# Nanobody substitutions against a Myxococcales DUF4911 protein

The target is a DUF4911 domain-containing protein from Myxococcales.

Target sequence: MSRPGPTRERHHACIHPLTYKYFFRREQVGEIWALLGERYGELHAGGPFGIMEIRSERLILRATMGGNPITVIRTRHCTRADVEELHRLIGFVDDGADEA

Starting nanobody, numbered sequentially along the chain: QVQLVESGGGLVQAGGSLRLSCAASGRTYSISAMGWFRQAPGKERESVAAIDLSESYTHYADSVKGRFTISRDNSKNTVYLQMNSLKPEDTAVYYCAALRLPLSEHFKDEYYWGQGTQVTVSS

Predicted structure:
């Protein structure tokens, strides 16, 4: 068994039912955001909770202060390949366990 | 649509402890995070501690690390701030805040604030 990568959690009250939060080990968070910024666009941070956000054509990546967990919102342009690329980048293995 | 009610403030001597509570009511089912902020007279409001309600991930200001602990009661949408080893510089009005982070590209972030509770630490 490999060391666990991030885990994820499906949002319950979803207008977009495939929106997930991804949970990372604390020591990974800085590196993960650097990788996401390089691939998906400029990181913006602000507001009272220090919201961190990267917005791209395909994905919106958001977190509150601390940068963890990361909420991934799929835009209307997002494809399965976009999600598979994200999963490869963050090291998430999609085994289907958290899907309903 | 969300109401936040703080309690637990008061007067305490340096070195003492207080526990603040914040109860959220109303449309609470998708609040993403709750946190504590404080504002002393003549100073800007600053973040103290925050918790992500889906996994209990916590974050603290450097000035309170090791002394303050944020925690929650999932069944009641209540968060607590345990404040130990209090110092006169911790004197401030403490505000509870909540964030609903939308699950869709079409909705804006929603911020909710309590009315504040005074904490006074005497030397």
């Amino acid at each position: 068994m490999s060391r666990p990568g991030p885990t994820r959690e499906r949002h319950h009250a979803c207008i977009h039912p495939l929106t997930y939060k991804y949970f990372f080990r604390r020591e990974q968070v800085g590196e993960i955001w650097a990788l996401l910024g390089e691939r998906y666009g400029e990181l913006h941070a602000g507001g009272p909770f220090g919201i961190m956000e990267i917005r791209s054509e395909r994905l919106i990546l958001r977190a509150t202060m601390g940068g963890n967990p990361i909420t991934v919102i799929r835009t209307r342009h997002c494809t399965r390949a976009d999600v598979e690329e994200l999963h490869r980048l963050i090291g998430f293995v999609d085994d289907g366990a958290d899907e309903a | 649509q969300v109401q936040l009610v703080e309690s637990g403030g008061g007067l305490v001597q340096a070195g003492g402890s207080l526990r603040l509570s914040c109860a959220a009511s109303g449309r609470t089912y998708s609040i993403s995070a709750m946190g504590w902020f404080r504002q002393a007279p003549g100073k800007e409001r600053e973040s103290v501690a925050a918790i992500d309600l889906s996994e209990s991930y916590t974050h603290y200001a450097d000035s309170v690390k090791g002394r303050f602990t944020i925690s929650r009661d999932n069944s009641k949408n209540t968060v607590y701030l345990q404040m130990n080893s209090l110092k006169p510089e911790d004197t401030a009005v403490y505000y509870c805040a909540a964030l609903r982070l939308p699950l869709s590209e079409h909705f804006k972030d929603e911020y909710y604030w309590g009315q504040g509770t005074q904490v006074t630490v005497s030397s």

All structures and effects described here come from computational predictions assessed at the binding interface, and none is measured.

## Variant 1: p.Gly35Asp

The binder's Gly35, in CDR1, only grazes target Phe49. The predicted binding verdict on p.Gly35Asp is much worse than for the parent sequence, here the starting design.

The variant has no reliable bound pose. In the parent sequence, binder Ala33, Phe37, Ala50, Ala97 and Leu99 surround Phe49, and this nonpolar pocket probably cannot accommodate a carboxylate.

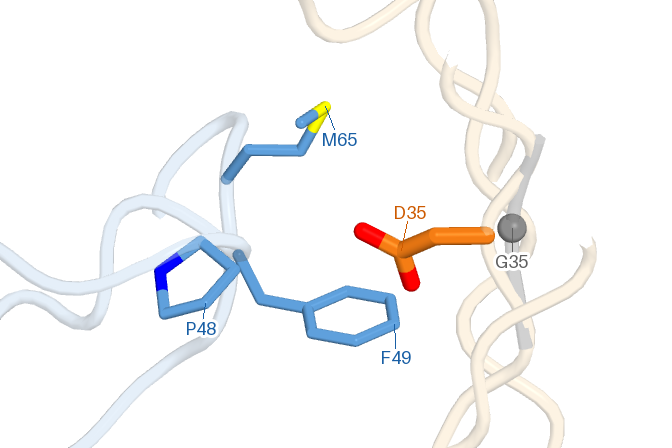
p.Gly35Asp laid onto the earlier pose near target Pro48, Phe49 and Met65, with the old residue gray, the new side chain orange and target residues blue. Each close-up shows one of several predicted models, with close polar atoms joined by dashes; the text counts only contacts that most of the models share.

## Variant 2: p.Ala33Gly/p.Glu105Tyr

Binder Ala33, in CDR1, rests against target Phe49. Glu105, in CDR3, contacts target Thr75 and forms a salt bridge with Arg76. When both substitutions enter the parent sequence, predicted binding declines sharply.

No dependable pose emerges. Glycine takes a methyl group from the Phe49 pocket and tyrosine removes the charge facing Arg76, so either could be responsible.

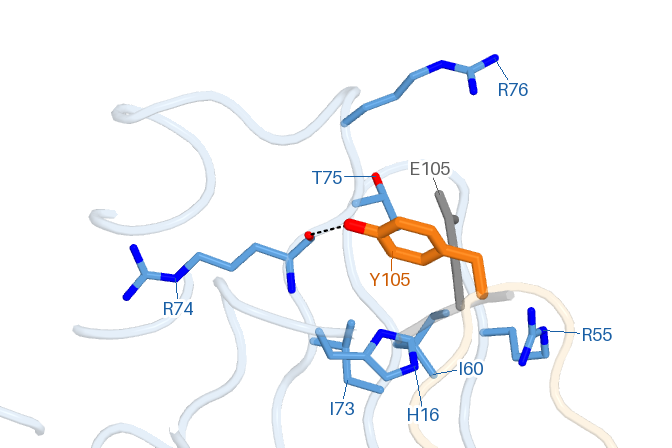
p.Glu105Tyr with target Ile60, Thr75 and Arg76.

## Variant 3: p.Ala97Phe/p.Leu103His

Both positions are in the binder's CDR3. Ala97 touches target Phe49, while Leu103 lies against target His11, Cys14 and Thr19 and makes a backbone hydrogen bond to Thr19. The prediction places this pair far below the parent sequence.

The placement of the binder is again uncertain. Phenylalanine may crowd the space that Phe49 occupies, and histidine may be a poor replacement for leucine's nonpolar surface, but the effects cannot be separated.

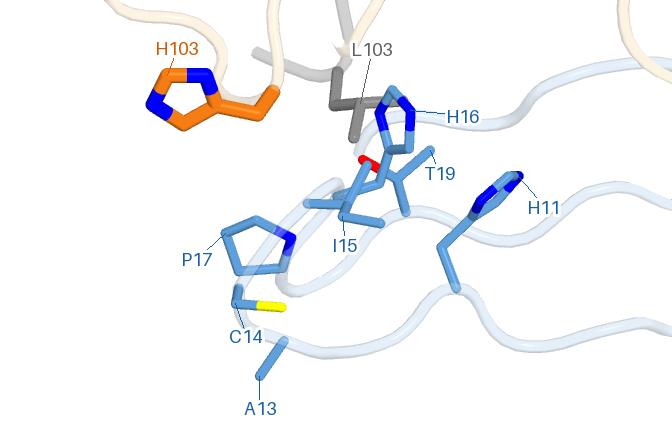
p.Leu103His with target His11, Cys14 and Thr19.

## Variant 4: p.Ser32Asp/p.Ser104Ile

Binder Ser32, in CDR1, makes only marginal contact with target Lys21, as does CDR3 Ser104 with target Ile73. If tested, this variant should come out ahead, and it becomes the parent sequence.

Asp32 forms a salt bridge with Lys21, and Ile104 settles against target Ile15 and His16. Binder Glu55 gains a backbone hydrogen bond to target Arg26, and Glu105 reaches target Ile60. The binder loses Ser54's hydrogen bond to Lys21, Glu55's contact with target Phe23 and Ala97's with target Phe49. Each new side chain plausibly suits its surroundings better than serine, though neither can be credited alone.

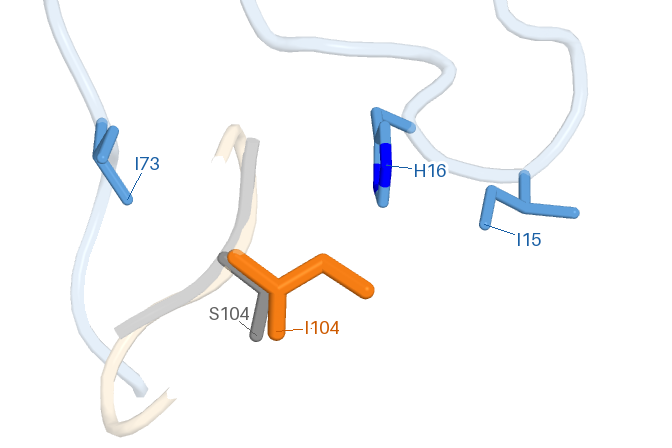
p.Ser104Ile with target Ile15, His16 and Ile73.

## Variant 5: p.Leu103Phe/p.Tyr111Lys

In CDR3, binder Leu103 holds target His11 and Thr19, and Tyr111 leans on target Phe49. The computed binding verdict on the pair is much worse.

Phe103 makes no consistent target contact, and Lys111 merely brushes target Pro48 and Phe49. Binder Glu55 loses its bond to target Arg26, and Glu105 leaves target Ile60 and Thr75. Two nonpolar contact sites deteriorate together, which likely explains the decline without showing which matters more.

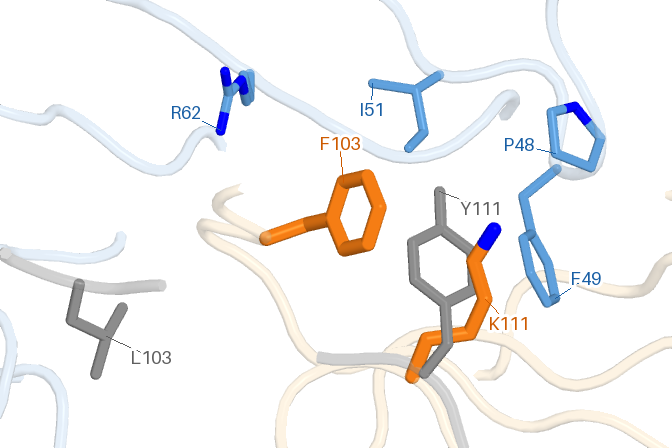
p.Leu103Phe/p.Tyr111Lys, with the old binder laid onto the new pose, near target Pro48, Phe49, Ile51 and Arg62.

## Variant 6: p.Tyr111Glu

This substitution alone replaces the binder tyrosine beside target Phe49. When it enters the parent sequence, modelled binding falls steeply.

Glu111 contacts target Pro48 in place of Phe49. Binder Glu55 and Leu103 lose their backbone hydrogen bonds to target Arg26 and Thr19. New contacts from binder His59, Ala97 and Trp113, to target Met65, Phe49 and Pro48 respectively, do not compensate. Together with the lysine variant, this suggests that either charge is unwelcome beside Phe49.

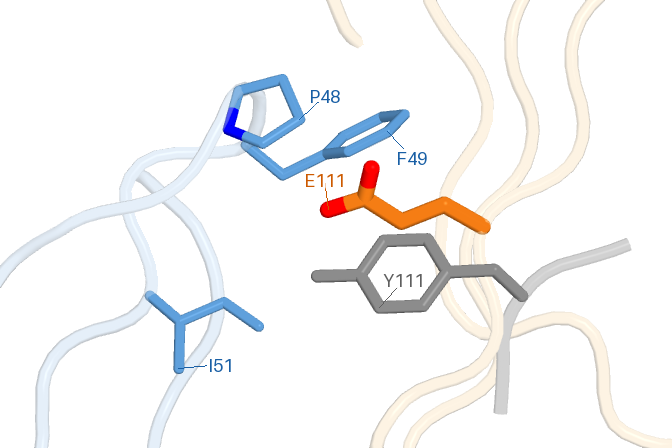
p.Tyr111Glu with target Pro48, Phe49 and Ile51.

## Variant 7: p.Pro102Trp

Binder Pro102, in CDR3, sits at the edge of contact with target Arg62 and Ile73. The prediction puts p.Pro102Trp below the parent sequence.

Tryptophan engages those residues no more closely, and neighboring Leu103 loses its backbone hydrogen bond to target Thr19. The large ring may disturb the loop while adding no useful contact.

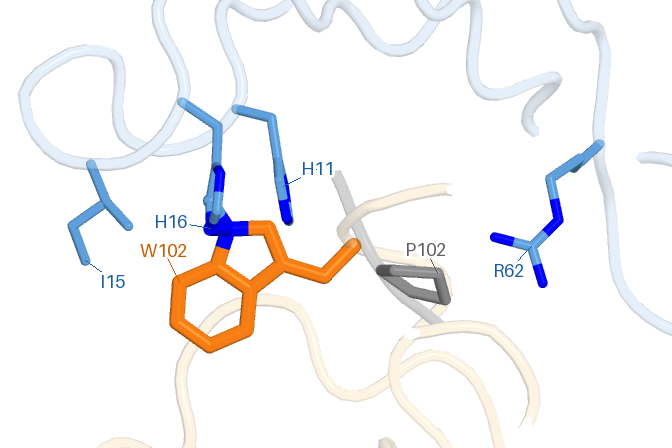
p.Pro102Trp with target His11, Ile15, His16 and Arg62.

## Variant 8: p.Tyr57Glu/p.Leu99Trp

Binder Tyr57, in CDR2, lies against target Arg26 and Gly66. Leu99, in CDR3, spans target Phe49 and Ile51. If tested, the pair is expected to finish far behind the parent sequence.

The model cannot place this binder with confidence. Tryptophan may overfill the space beside Phe49, or glutamate may fail to replace the tyrosine's broad surface despite the nearby arginine.

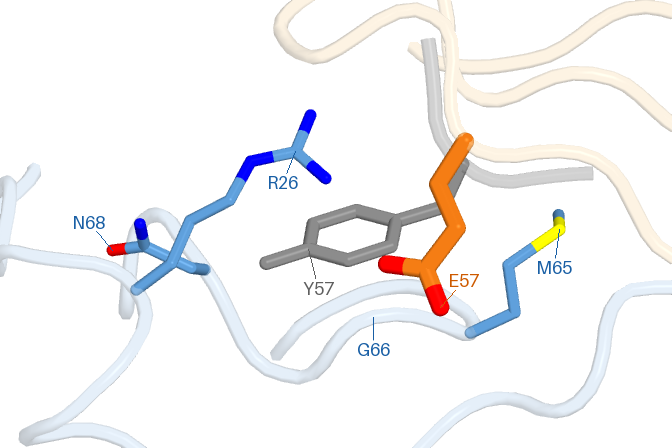
p.Tyr57Glu laid onto the earlier pose near target Arg26, Met65, Gly66 and Asn68.

## Variant 9: p.Glu105Pro

Binder Glu105 now touches target Ile60 and Thr75 and hydrogen-bonds to the backbone of Arg76. The predicted binding verdict on p.Glu105Pro is worse.

Pro105 contacts target His16, Ile60 and Ile73 but gives up Thr75 and Arg76. The new packing apparently does not repay the lost hydrogen bond, and proline may also constrain the loop unfavorably.

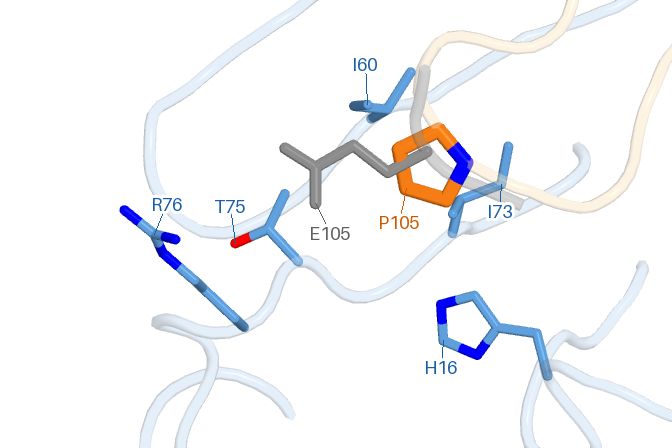
p.Glu105Pro with target His16, Ile60, Ile73, Thr75 and Arg76.

## Variant 10: p.Glu105Pro/p.Tyr111Glu

This variant replaces both the binder glutamate at target Ile60, Thr75 and Arg76 and the tyrosine at target Phe49. When the two substitutions are combined, predicted binding drops far below that of the parent sequence.

Pro105 touches only target Ile73, and Glu111 only target Pro48, although binder Ala97 regains Phe49. Each substitution is unfavorable alone, and neither appears to rescue the other.

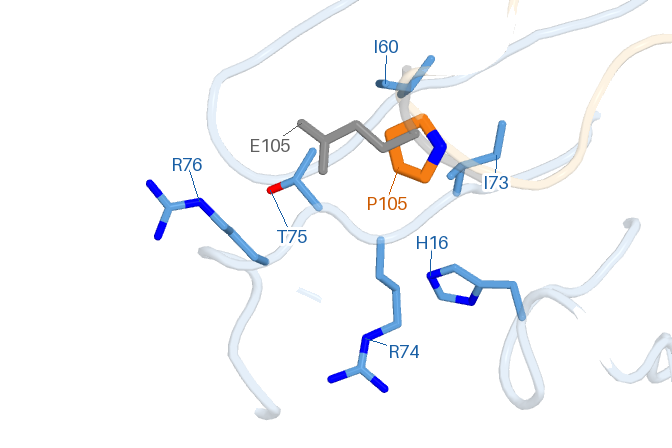
p.Glu105Pro with target His16, Ile60, Ile73, Thr75 and Arg76.

## Variant 11: p.Pro102Ala/p.Tyr111Met

Binder Pro102 skims target Arg62 and Ile73, while Tyr111 rests on target Phe49. The computation places this pair above the parent sequence, and both substitutions are carried forward.

Ala102 stays peripheral, Met111 keeps the Phe49 contact, and binder framework Ser47 now meets target Pro48. Position 111 thus seems to need a nonpolar surface but not necessarily a ring. Alanine might relax the loop, but these small contact changes do not explain the gain or assign it to either substitution.

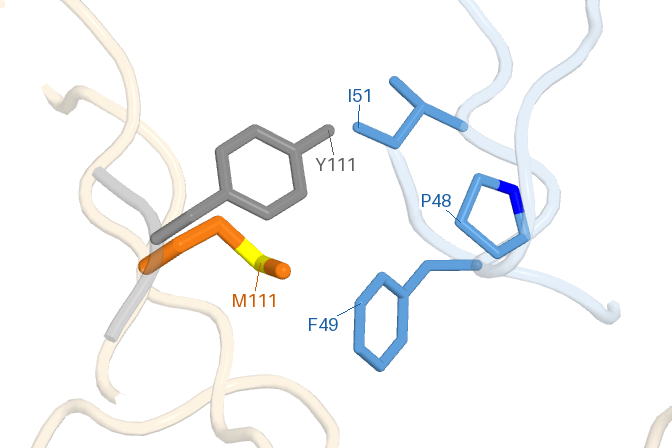
p.Tyr111Met with target Pro48, Phe49 and Ile51.

## Variant 12: p.Asp52Asn/p.Leu103Asn

Binder Asp52, in CDR2, lightly touches target Thr64, Met65 and Asn68. Leu103 contacts target His11 and Thr19, with its backbone bonded to Thr19. If tested, this variant should come out behind the parent sequence.

Asn52 hydrogen-bonds to Thr64 and to the backbone of Met65 and Asn68, while binder Ala33 and Leu101 gain contacts with target Thr64 and Arg62. Asn103 still touches Thr19 but loses the hydrogen bond and His11. Binder Ile104 also leaves target His16, and Glu105 leaves target Ile60 and Thr75. The loosening of CDR3 probably outweighs the gains.

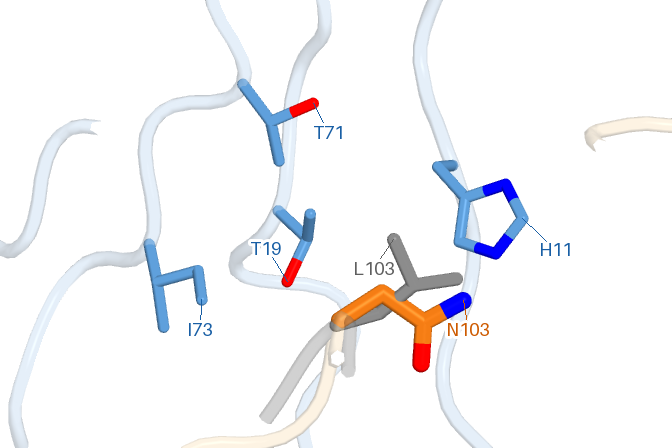
p.Leu103Asn with target His11, Thr19, Thr71 and Ile73.

## Variant 13: p.Leu101Phe/p.Leu103Phe

In CDR3, binder Leu101 lies against target Ile51, Ala63 and Thr64, and Leu103 against target His11 and Thr19. The modelled binding verdict on the two phenylalanines is worse.

Phe101 keeps the leucine's partners and adds target Arg62, and binder His106 gains a hydrogen bond to target Arg76. Phe103 retains His11 and the backbone bond to Thr19 but no longer nestles against that threonine. The contacts give no clear reason for the decline, though rigid rings may fit less well than leucine.

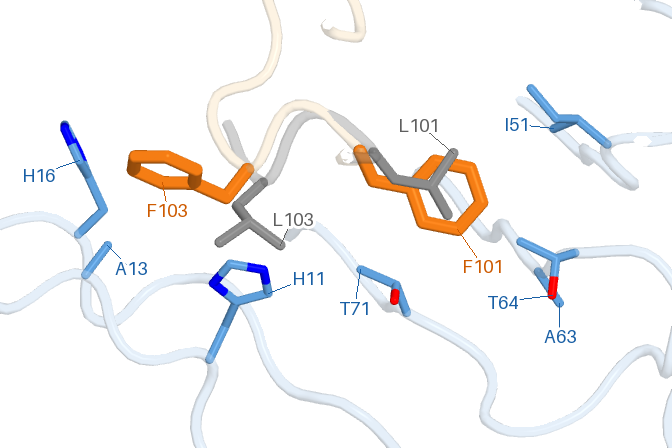
p.Leu101Phe/p.Leu103Phe with target His11, Ile51, Ala63 and Thr64.

## Variant 14: p.Glu55Thr

Binder Glu55, in CDR2, touches target Asn68 and makes a backbone hydrogen bond to target Arg26. When p.Glu55Thr is introduced, predicted binding improves, and the variant becomes the parent sequence.

Thr55 gives up the Arg26 bond but contacts target Phe23 as well as Asn68. Binder Ser54 also reaches Phe23, Asp52 hydrogen-bonds to target Thr64, and Ala97 returns to target Phe49. Binder Ser47, Tyr57 and Leu101 lose contact with target Pro48, Arg26 and Thr64 respectively. A short, uncharged side chain with a methyl group probably lets CDR2 sit better against Phe23.

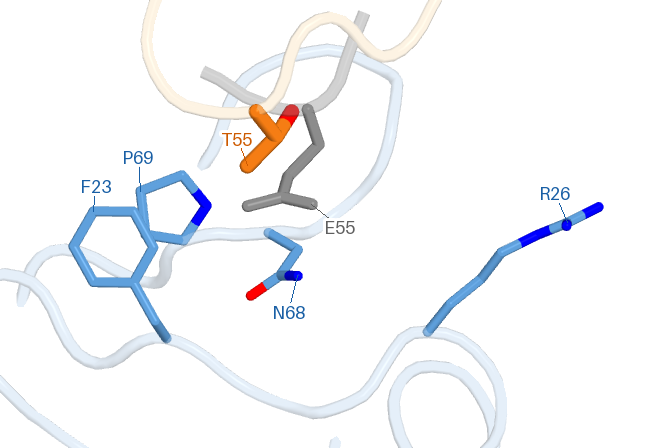
p.Glu55Thr with target Phe23, Arg26, Asn68 and Pro69.

## Variant 15: p.Ser54Asp

Binder Ser54, in CDR2, rests on target Phe23 and Pro69. The prediction places p.Ser54Asp about level with the parent sequence, which is retained.

Asp54 keeps both contacts and adds a salt bridge to target Lys21, but it also approaches the negative charge of target Glu9. Repulsion may cancel the attraction, and Lys21 already has a partner in binder Asp32.

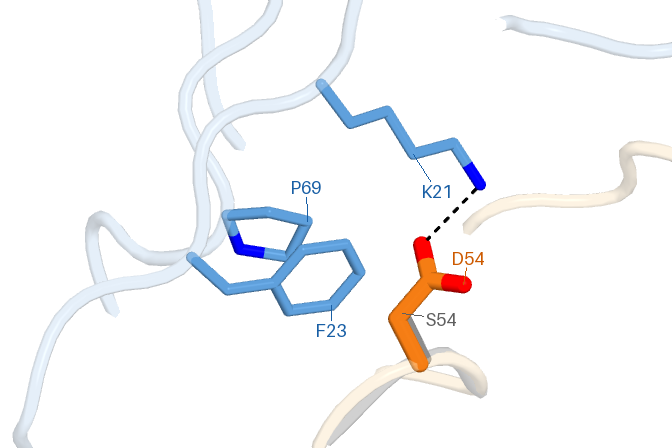
p.Ser54Asp with target Lys21, Phe23 and Pro69.

## Variant 16: p.Asp52Asn/p.Ser54Asp

Binder Asp52 hydrogen-bonds to target Thr64, and Ser54 touches target Phe23 and Pro69. If tested, the pair is expected to roughly match the parent sequence, so neither substitution is carried forward.

Asn52 trades Thr64 for backbone atoms of target Met65 and Asn68. Asp54 again pairs with target Lys21, while binder Thr55 loses Phe23. These exchanges seem to balance. The apparent tolerance of Asn52 points to p.Leu103Asn as the likelier liability in variant 12, although the backgrounds differ.

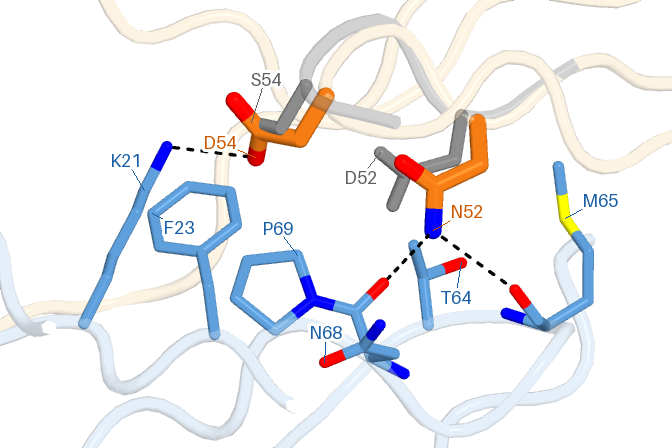
p.Asp52Asn/p.Ser54Asp with target Lys21, Phe23, Thr64, Met65, Asn68 and Pro69.

## The resulting design

Variant 14 is the best overall, carrying p.Ser32Asp/p.Glu55Thr/p.Pro102Ala/p.Ser104Ile/p.Tyr111Met. It is predicted to bind far better than the starting design, with a confidently modelled interface.

Final sequence: QVQLVESGGGLVQAGGSLRLSCAASGRTYSIDAMGWFRQAPGKERESVAAIDLSTSYTHYADSVKGRFTISRDNSKNTVYLQMNSLKPEDTAVYYCAALRLALIEHFKDEMYWGQGTQVTVSS

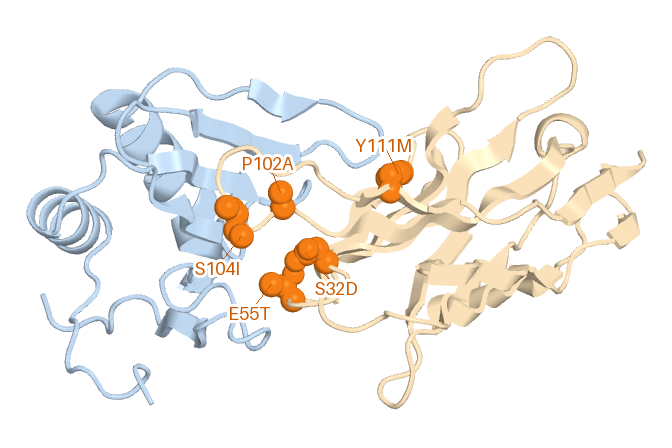
The whole final complex, with the target pale blue, the binder pale orange and the side chains that differ from the start as orange spheres.

## What this target wants from a binder

The predictions favor a nonpolar pocket around target Pro48 and Phe49, built from binder Ala33, Phe37, Ala50, Ala97, Leu99 and Met111, with Gly35 leaving room. They disfavor aspartate at 35 and charge at 111. Large aromatics at 97 or 99 are also suspect, though each appears only alongside another substitution.

Along CDR3, they favor aliphatic side chains: Leu101 at target Ile51 and Ala63, Leu103 at target His11 and Thr19, and Ile104 at target His16. Every variant replacing Leu103 fares worse, always with a second substitution present, so both the leucine and its backbone bond to Thr19 look worth preserving. Position 102 accepts alanine, whereas tryptophan there and proline at 105 are disfavored.

In CDR2, the predictions favor small, uncharged Thr55 against target Phe23, beside Ser54, and keep Tyr57 on target Met65 and Gly66. The preferred design also has acidic side chains with specific partners: binder Asp32 with target Lys21, Asp52 with Thr64, Glu105 with the Arg76 backbone and Asp109 with Arg62. Further polar bonds from positions 52 and 54 bring no predicted gain, so an added contact is best weighed against what it displaces and which charges lie nearby.